# Side-chain preferences of a minibinder against an Rrf2 family regulator

Target sequence: MSYLTKETDYAIQFTLALKESDKDWPLSLKEFAKASGISFLFLQRIAKKLKEAGLIKSRLGADGGYWLARKPEKITLADIIEATEGSFAVVSCAKNKSCPNFSFCGQKDNFFELNREIKKFFGKKNLGQL

Starting minibinder, 63 residues: DPHVESAVRAVRRLSDRFPYLRRSSMIFAIFVVGTLKRRGVEVTPRRLRLIRRLAREAVRELQ

Co-folded model of the target and the binder:
């Protein structure tokens, strides 16, 4: 089963489109929703998470919309995944200590290492490369 | 204007990867402007008017 959610997939698509927008010509969320077929409400939730993570900025009003808060080369896939999924964790043990077997799990170091390697892989990919 | 024409052709090719480019002339035009900026080409008001017109034509053809 894929660990990436539909929300994360759409967030990647949205931020890729934002590469071409800027403060002078922001991307309208309503226009992107209409053209992409992604629900406007779903995109509003995504935009809120990306903005709270400091990855995008917005302007209100008729001329309003969104643009990237940093250069595309400074925004990694790991950044987007963390913004939409919360913490970057492949397994629940890596996310927090809520696993019932956490104290005695002989595999926790292997899971943390796996999670770090996967995060490193997504950290090597930025929006400027895509 | 050969710079604008070349950028429009490039964005038409991108529409295979980004289907929303076939459905919004506004987004198509944003992509054309971004392409010109990456190429170091100035986007004058005259070019912007041309870009908007060509984007509408391209989206009509691609729908």
């Amino acid at each position: 089963m894929s660990y990436l959610t539909k929300e994360t997939d759409y967030a990647i698509q949205f931020t890729l489109a934002l590469k071409e927008s800027d403060k002078d010509w922001p991307l309208s969320l309503k226009e992107f929703a209409k053209a992409s077929g992604i629900s406007f409400l779903f995109l509003q939730r995504i935009a809120k998470k990306l903005k709270e993570a400091g990855l995008i900025k917005s302007r209100l009003g008729a001329d309003g919309g969104y643009w990237l808060a940093r250069k595309p080369e400074k925004i990694t896939l790991a950044d987007i995944i963390e913004a939409t999924e919360g913490s970057f964790a492949v397994v629940s043990c890596a996310k927090n200590k809520s696993c019932p077997n956490f104290s005695f799990c002989g595999q926790k170091d292997n899971f943390f290492e796996l999670n770090r390697e996967i995060k490193k892989f997504f950290g090597k990919k930025n929006l400027g490369q895509l | 204007d050969p710079h604008v024409e070349s950028a429009v052709r490039a964005v038409r090719r991108l529409s295979d990867r980004f289907p929303y480019l076939r459905r919004s002339s506004m987004i198509f035009a944003i992509f054309v402007v971004g392409t010109l900026k990456r190429r170091g080409v100035e986007v004058t008001p005259r070019r912007l008017r041309l870009i908007r017109r060509l984007a509408r034509e391209a989206v009509r053809e691609l729908q």

The target is an Rrf2 family transcriptional regulator from the Parcubacteria group, or possibly one domain of it. Binding has not been measured; all structures and effects described here are computational predictions.

The site on the target combines helical residues, including A17, E20, E31, F32, A35 and S36, with a loop bearing S21, D22, W25 and L27. It thus offers nonpolar surface alongside acidic side chains. The binder meets it mainly through helices 2 and 3. Each step makes one swap in the working design, the best binder so far.

## 1. I27→W

The binder carrying I27→W is predicted to bind far more weakly than the starting design. I27, in helix 3, rests against target L27, E31 and F32, whereas the tryptophan variant cannot be placed with confidence. The large ring probably does not fit this space, and isoleucine stays.

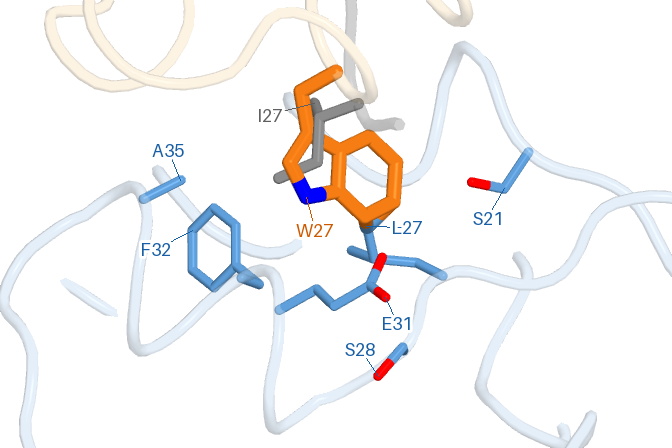
I27→W near target L27, E31 and F32, with the old side chain gray, the new one orange and target residues blue. The close-ups each come from a single predicted structure, whose polar contacts are dashed; the text counts only contacts that most of the models share.

## 2. F31→V

For the F31→V variant, predicted affinity falls sharply. The phenylalanine in helix 3 lies against target A17 and E20; with valine, no reliable binding arrangement emerges. Valine may be too short to cover this surface, and F31 is kept.

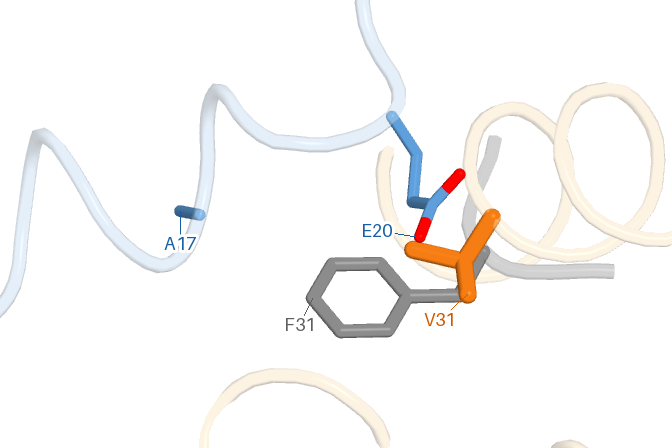
F31→V beside target A17 and E20.

## 3. R23→L

The R23→L variant's affinity is estimated to be far below that of the working design. From helix 2, R23 touches target A35 and hydrogen-bonds to its backbone. A leucine side chain cannot donate that bond, which may explain why the variant's placement is uncertain. Arginine remains.

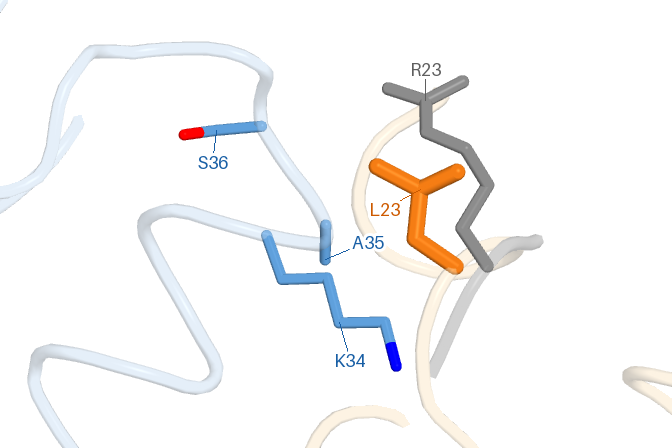
R23→L, overlaid on the earlier design's pose, near target K34, A35 and S36.

## 4. R38→Y

R38→Y greatly destabilizes the modelled complex. R38, in helix 3, forms a salt bridge with target E20, and the tyrosine variant has no dependable pose. A neutral ring is probably a poor substitute for this charge pair, so the swap is dropped.

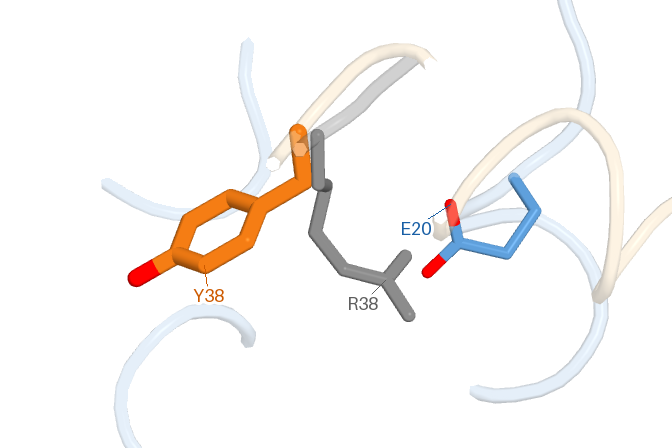
R38→Y beside target E20.

## 5. Y20→Q

With Y20→Q, the binder falls far short of the working design in predicted binding. Y20, in helix 2, contacts target A17, F32, A35 and S36. Glutamine gains a hydrogen bond to target Q13 but no longer reaches A17, and binder I27 loses target E31. The new bond apparently cannot make up for the ring's packing. Tyrosine stays.

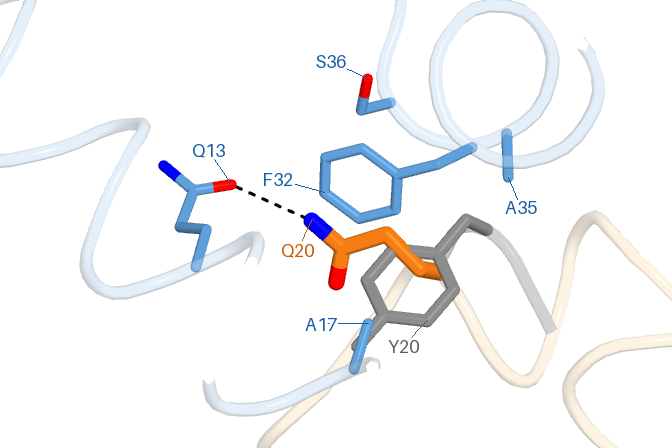
Y20→Q among target Q13, A17, F32, A35 and S36.

## 6. I30→E

For I30→E, computed affinity drops steeply. I30, in helix 3, nestles among target E20, S21, W25 and L27; the glutamate variant finds no convincing position. Burying a carboxylate against nonpolar residues and another acid is likely to be costly. The working design is unchanged.

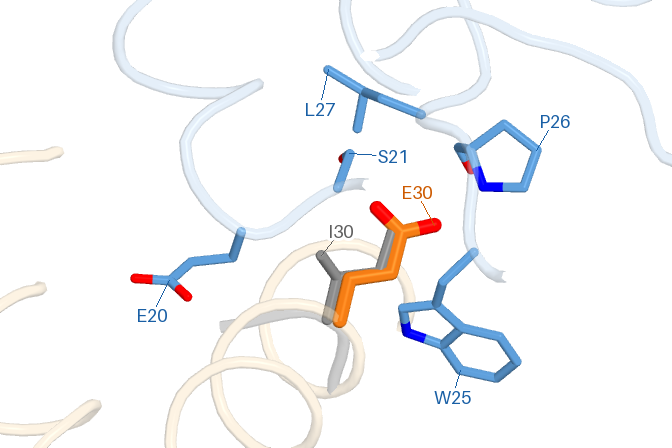
I30→E among target E20, S21, W25 and L27.

## 7. G34→E

The G34→E variant's affinity is estimated to be much lower than the working design's. Binder G34, in helix 3, only grazes target E20, and with glutamate the binding geometry becomes uncertain. Repulsion between the two acids is a plausible cause. Glycine is retained.

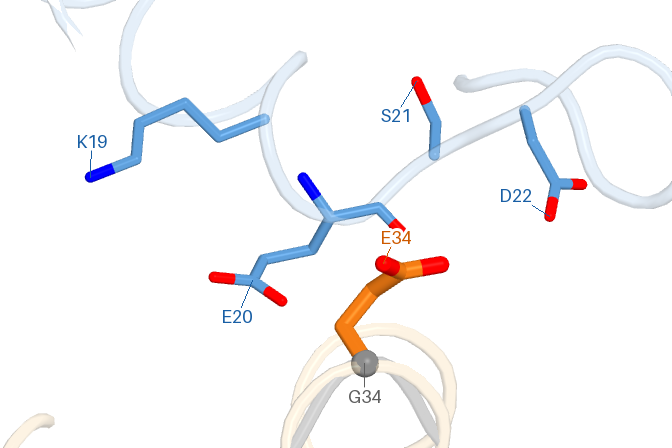
G34→E, overlaid on the earlier design's pose, near target E20, S21 and D22.

## 8. K37→E

K37→E is predicted to destabilize the complex severely. K37, in helix 3, makes a salt bridge with target D22, while the variant yields no trustworthy arrangement. Reversing the charge presumably turns attraction into repulsion, and lysine stays.

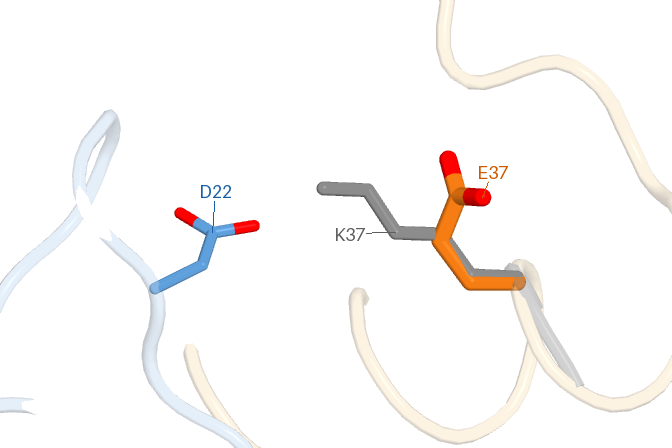
K37→E, overlaid on the earlier design's pose, beside target D22.

## 9. R23→Y

The binder carrying R23→Y underperforms the working design in predicted binding. Tyrosine still leans on target A35 but lacks the hydrogen bond to its backbone. Together with the larger setback from leucine, this suggests that packing alone does not replace arginine, which is kept.

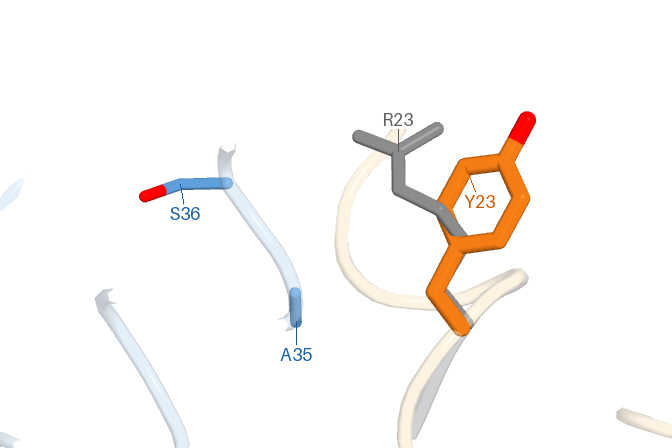
R23→Y near target A35 and S36.

## 10. M26→K

For the M26→K variant, predicted affinity rises. Both side chains extend from helix 3 to lie against target E31; elsewhere, binder A29 loses contact with target W25. No salt bridge appears, but a positive charge near the glutamate may still help. K26 enters the working design.

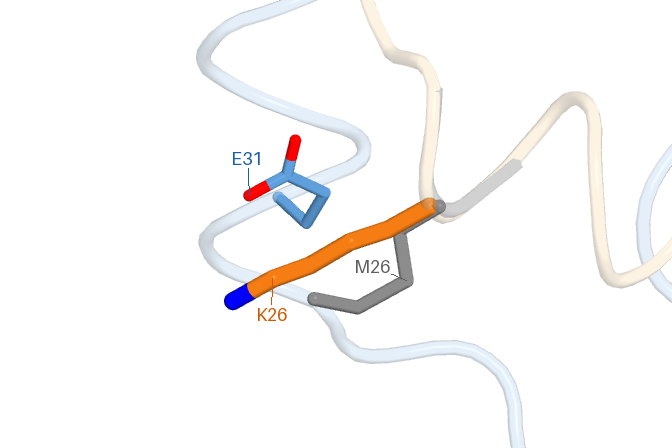
M26→K beside target E31.

## 11. Y20→A

Affinity with Y20→A is estimated to be far below that of the working design. Tyrosine covers target A17, F32 and A35, whereas alanine merely brushes the latter two. As with glutamine, the result points to a need for a broad packing surface. Y20 remains.

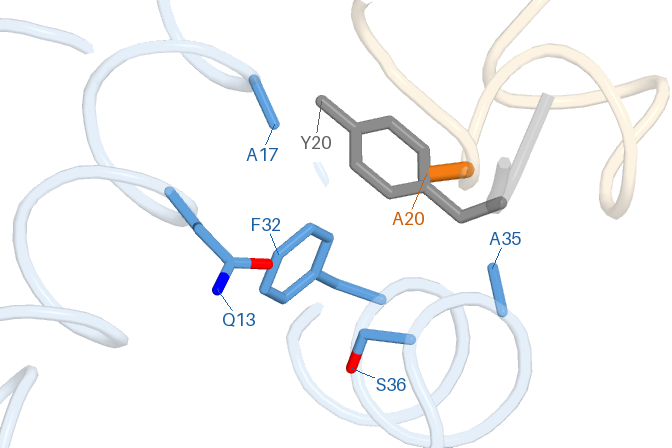
Y20→A near target A17, F32, A35 and S36.

## 12. G34→K

G34→K leaves the predicted stability of the complex about the same. Lysine settles against target E20, which glycine scarcely reaches, but binder I30 loses target S21 and binder F31 loses target A17. These changes may cancel, and glycine stays. Since lysine is tolerated, glutamate probably suffers here from charge more than size.

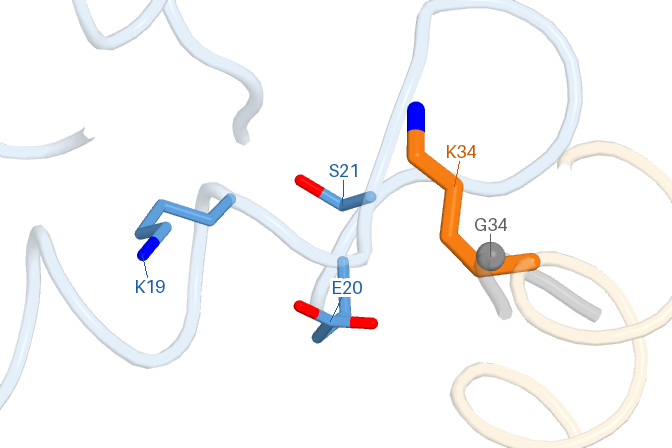
G34→K near target K19, E20 and S21.

## 13. T35→N

The binder carrying T35→N roughly matches the working design in predicted binding. Either residue at this helix 3 position makes only glancing contact with target E20, so neither seems to contribute much. The swap is not carried forward.

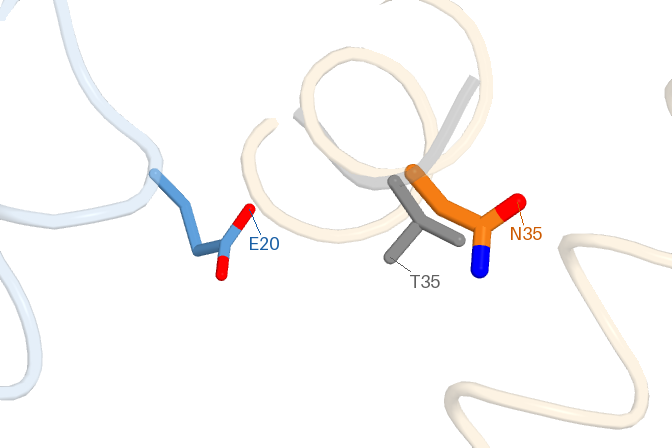
T35→N beside target E20.

## 14. K26→D

For K26→D, computed affinity falls. Where lysine rests against target E31, aspartate brings a like charge close to it. Binder A29 and R52 gain contacts with target W25, apparently too little to compensate. Lysine stays, and its advantage over both methionine and aspartate supports an electrostatic explanation.

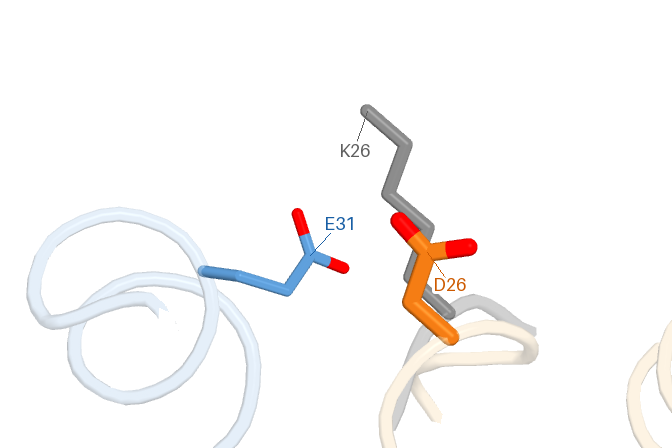
K26→D beside target E31.

## 15. I30→R

The I30→R variant's affinity is estimated to be lower than the working design's. Isoleucine here contacts target E20, S21 and L27. Arginine lies along target W25 and L27 and hydrogen-bonds to S21 and the P26 backbone, but binder K37 loses its salt bridge with target D22. That loss, or the cost of burying a charge, may outweigh the new bonds. I30 is kept.

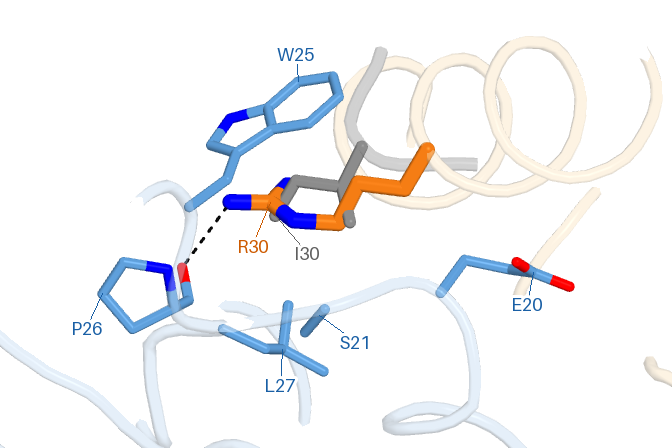
I30→R among target E20, S21, W25, P26 and L27.

## 16. L14→K

L14→K stabilizes the modelled complex. Leucine, in helix 1, has no consistent contact with the target, while lysine forms a salt bridge with target E20. The gain probably comes from adding a charge pair at a previously idle position. K14 joins K26 in the working design.

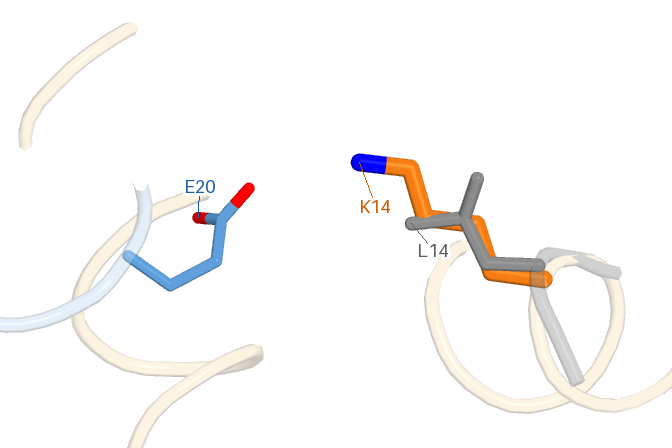
L14→K beside target E20.

## 17. L48→A

With L48→A, the binder outperforms the working design in predicted binding. Alanine preserves this helix 4 position's contact with target W25, and binder R52 now meets the same tryptophan. The smaller side chain may let the helix settle more comfortably around the ring. A48 is carried forward.

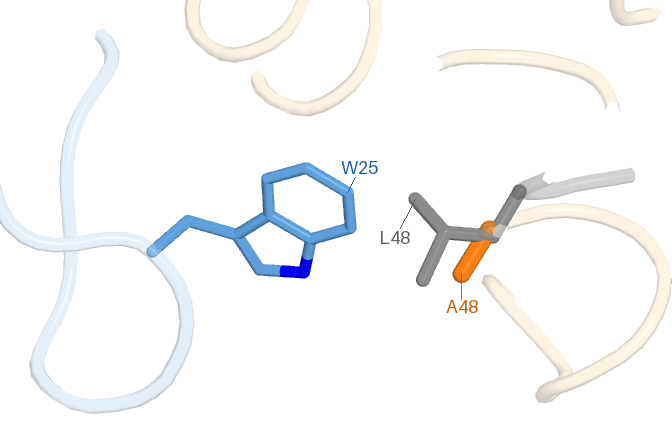
L48→A beside target W25.

## 18. G34→N

For G34→N, predicted affinity stays about level. Unlike glycine, asparagine presses against target E20 and hydrogen-bonds to it, but binder Y20 loses target S36 and binder F31 loses target A17. As with lysine, a local gain seems to be offset elsewhere. Glycine remains.

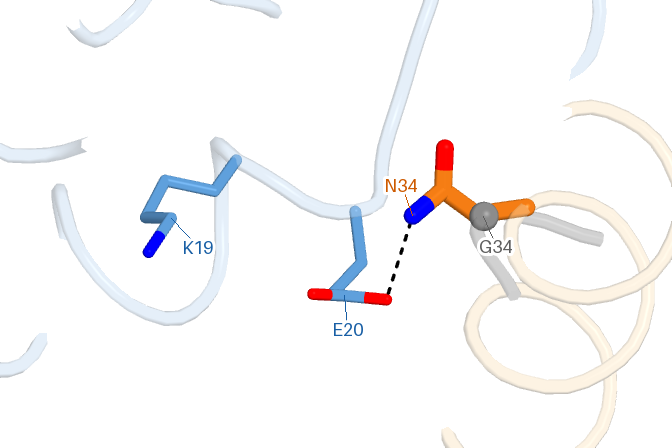
G34→N near target K19 and E20.

## The resulting design and the site's preferences

The best design combines L14→K + M26→K + L48→A. It is predicted to bind far better than the start, and its interface is modelled with confidence.

Final sequence: DPHVESAVRAVRRKSDRFPYLRRSSKIFAIFVVGTLKRRGVEVTPRRARLIRRLAREAVRELQ

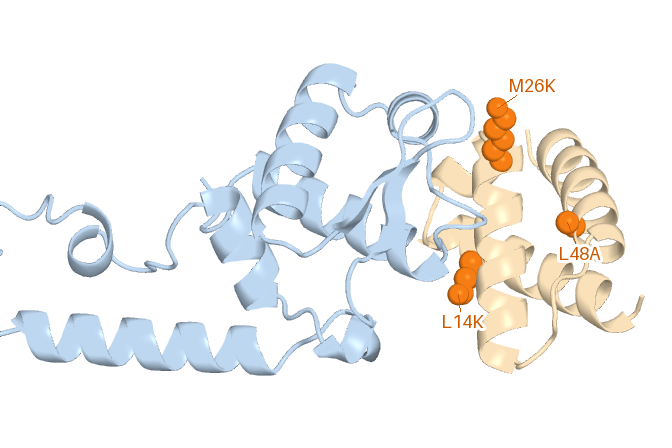
The final complex, with the target pale blue, the binder pale orange and the side chains changed by L14→K + M26→K + L48→A as orange spheres.

The predictions favor a closely fitted nonpolar center. On the binder, aromatic Y20 covers target A17, F32, A35 and S36, and binder F31 covers target A17 and E20. Isoleucines suit binder positions 27 and 30, both touching target L27. Beside target W25, a small residue at binder position 48 is preferred to leucine, with R52 sharing the ring.

Around this center, the predictions favor positive charge facing the target's acids: binder K14 and R38 at target E20, and binder K26 at target E31. Lysine is also preferred to glutamate at binder position 37, although its bridge to target D22 is absent from the final model. Binder R23 supplies a hydrogen bond to the backbone of target A35. Binder position 34 tolerates lysine or asparagine, and 35 asparagine, without clear benefit.

The changes to avoid in the binder, on these predictions, are acids at 26, 30, 34 or 37, smaller replacements for the rings at 20 and 31, tryptophan at 27, arginine at 30, and uncharged substitutes for R23 or R38.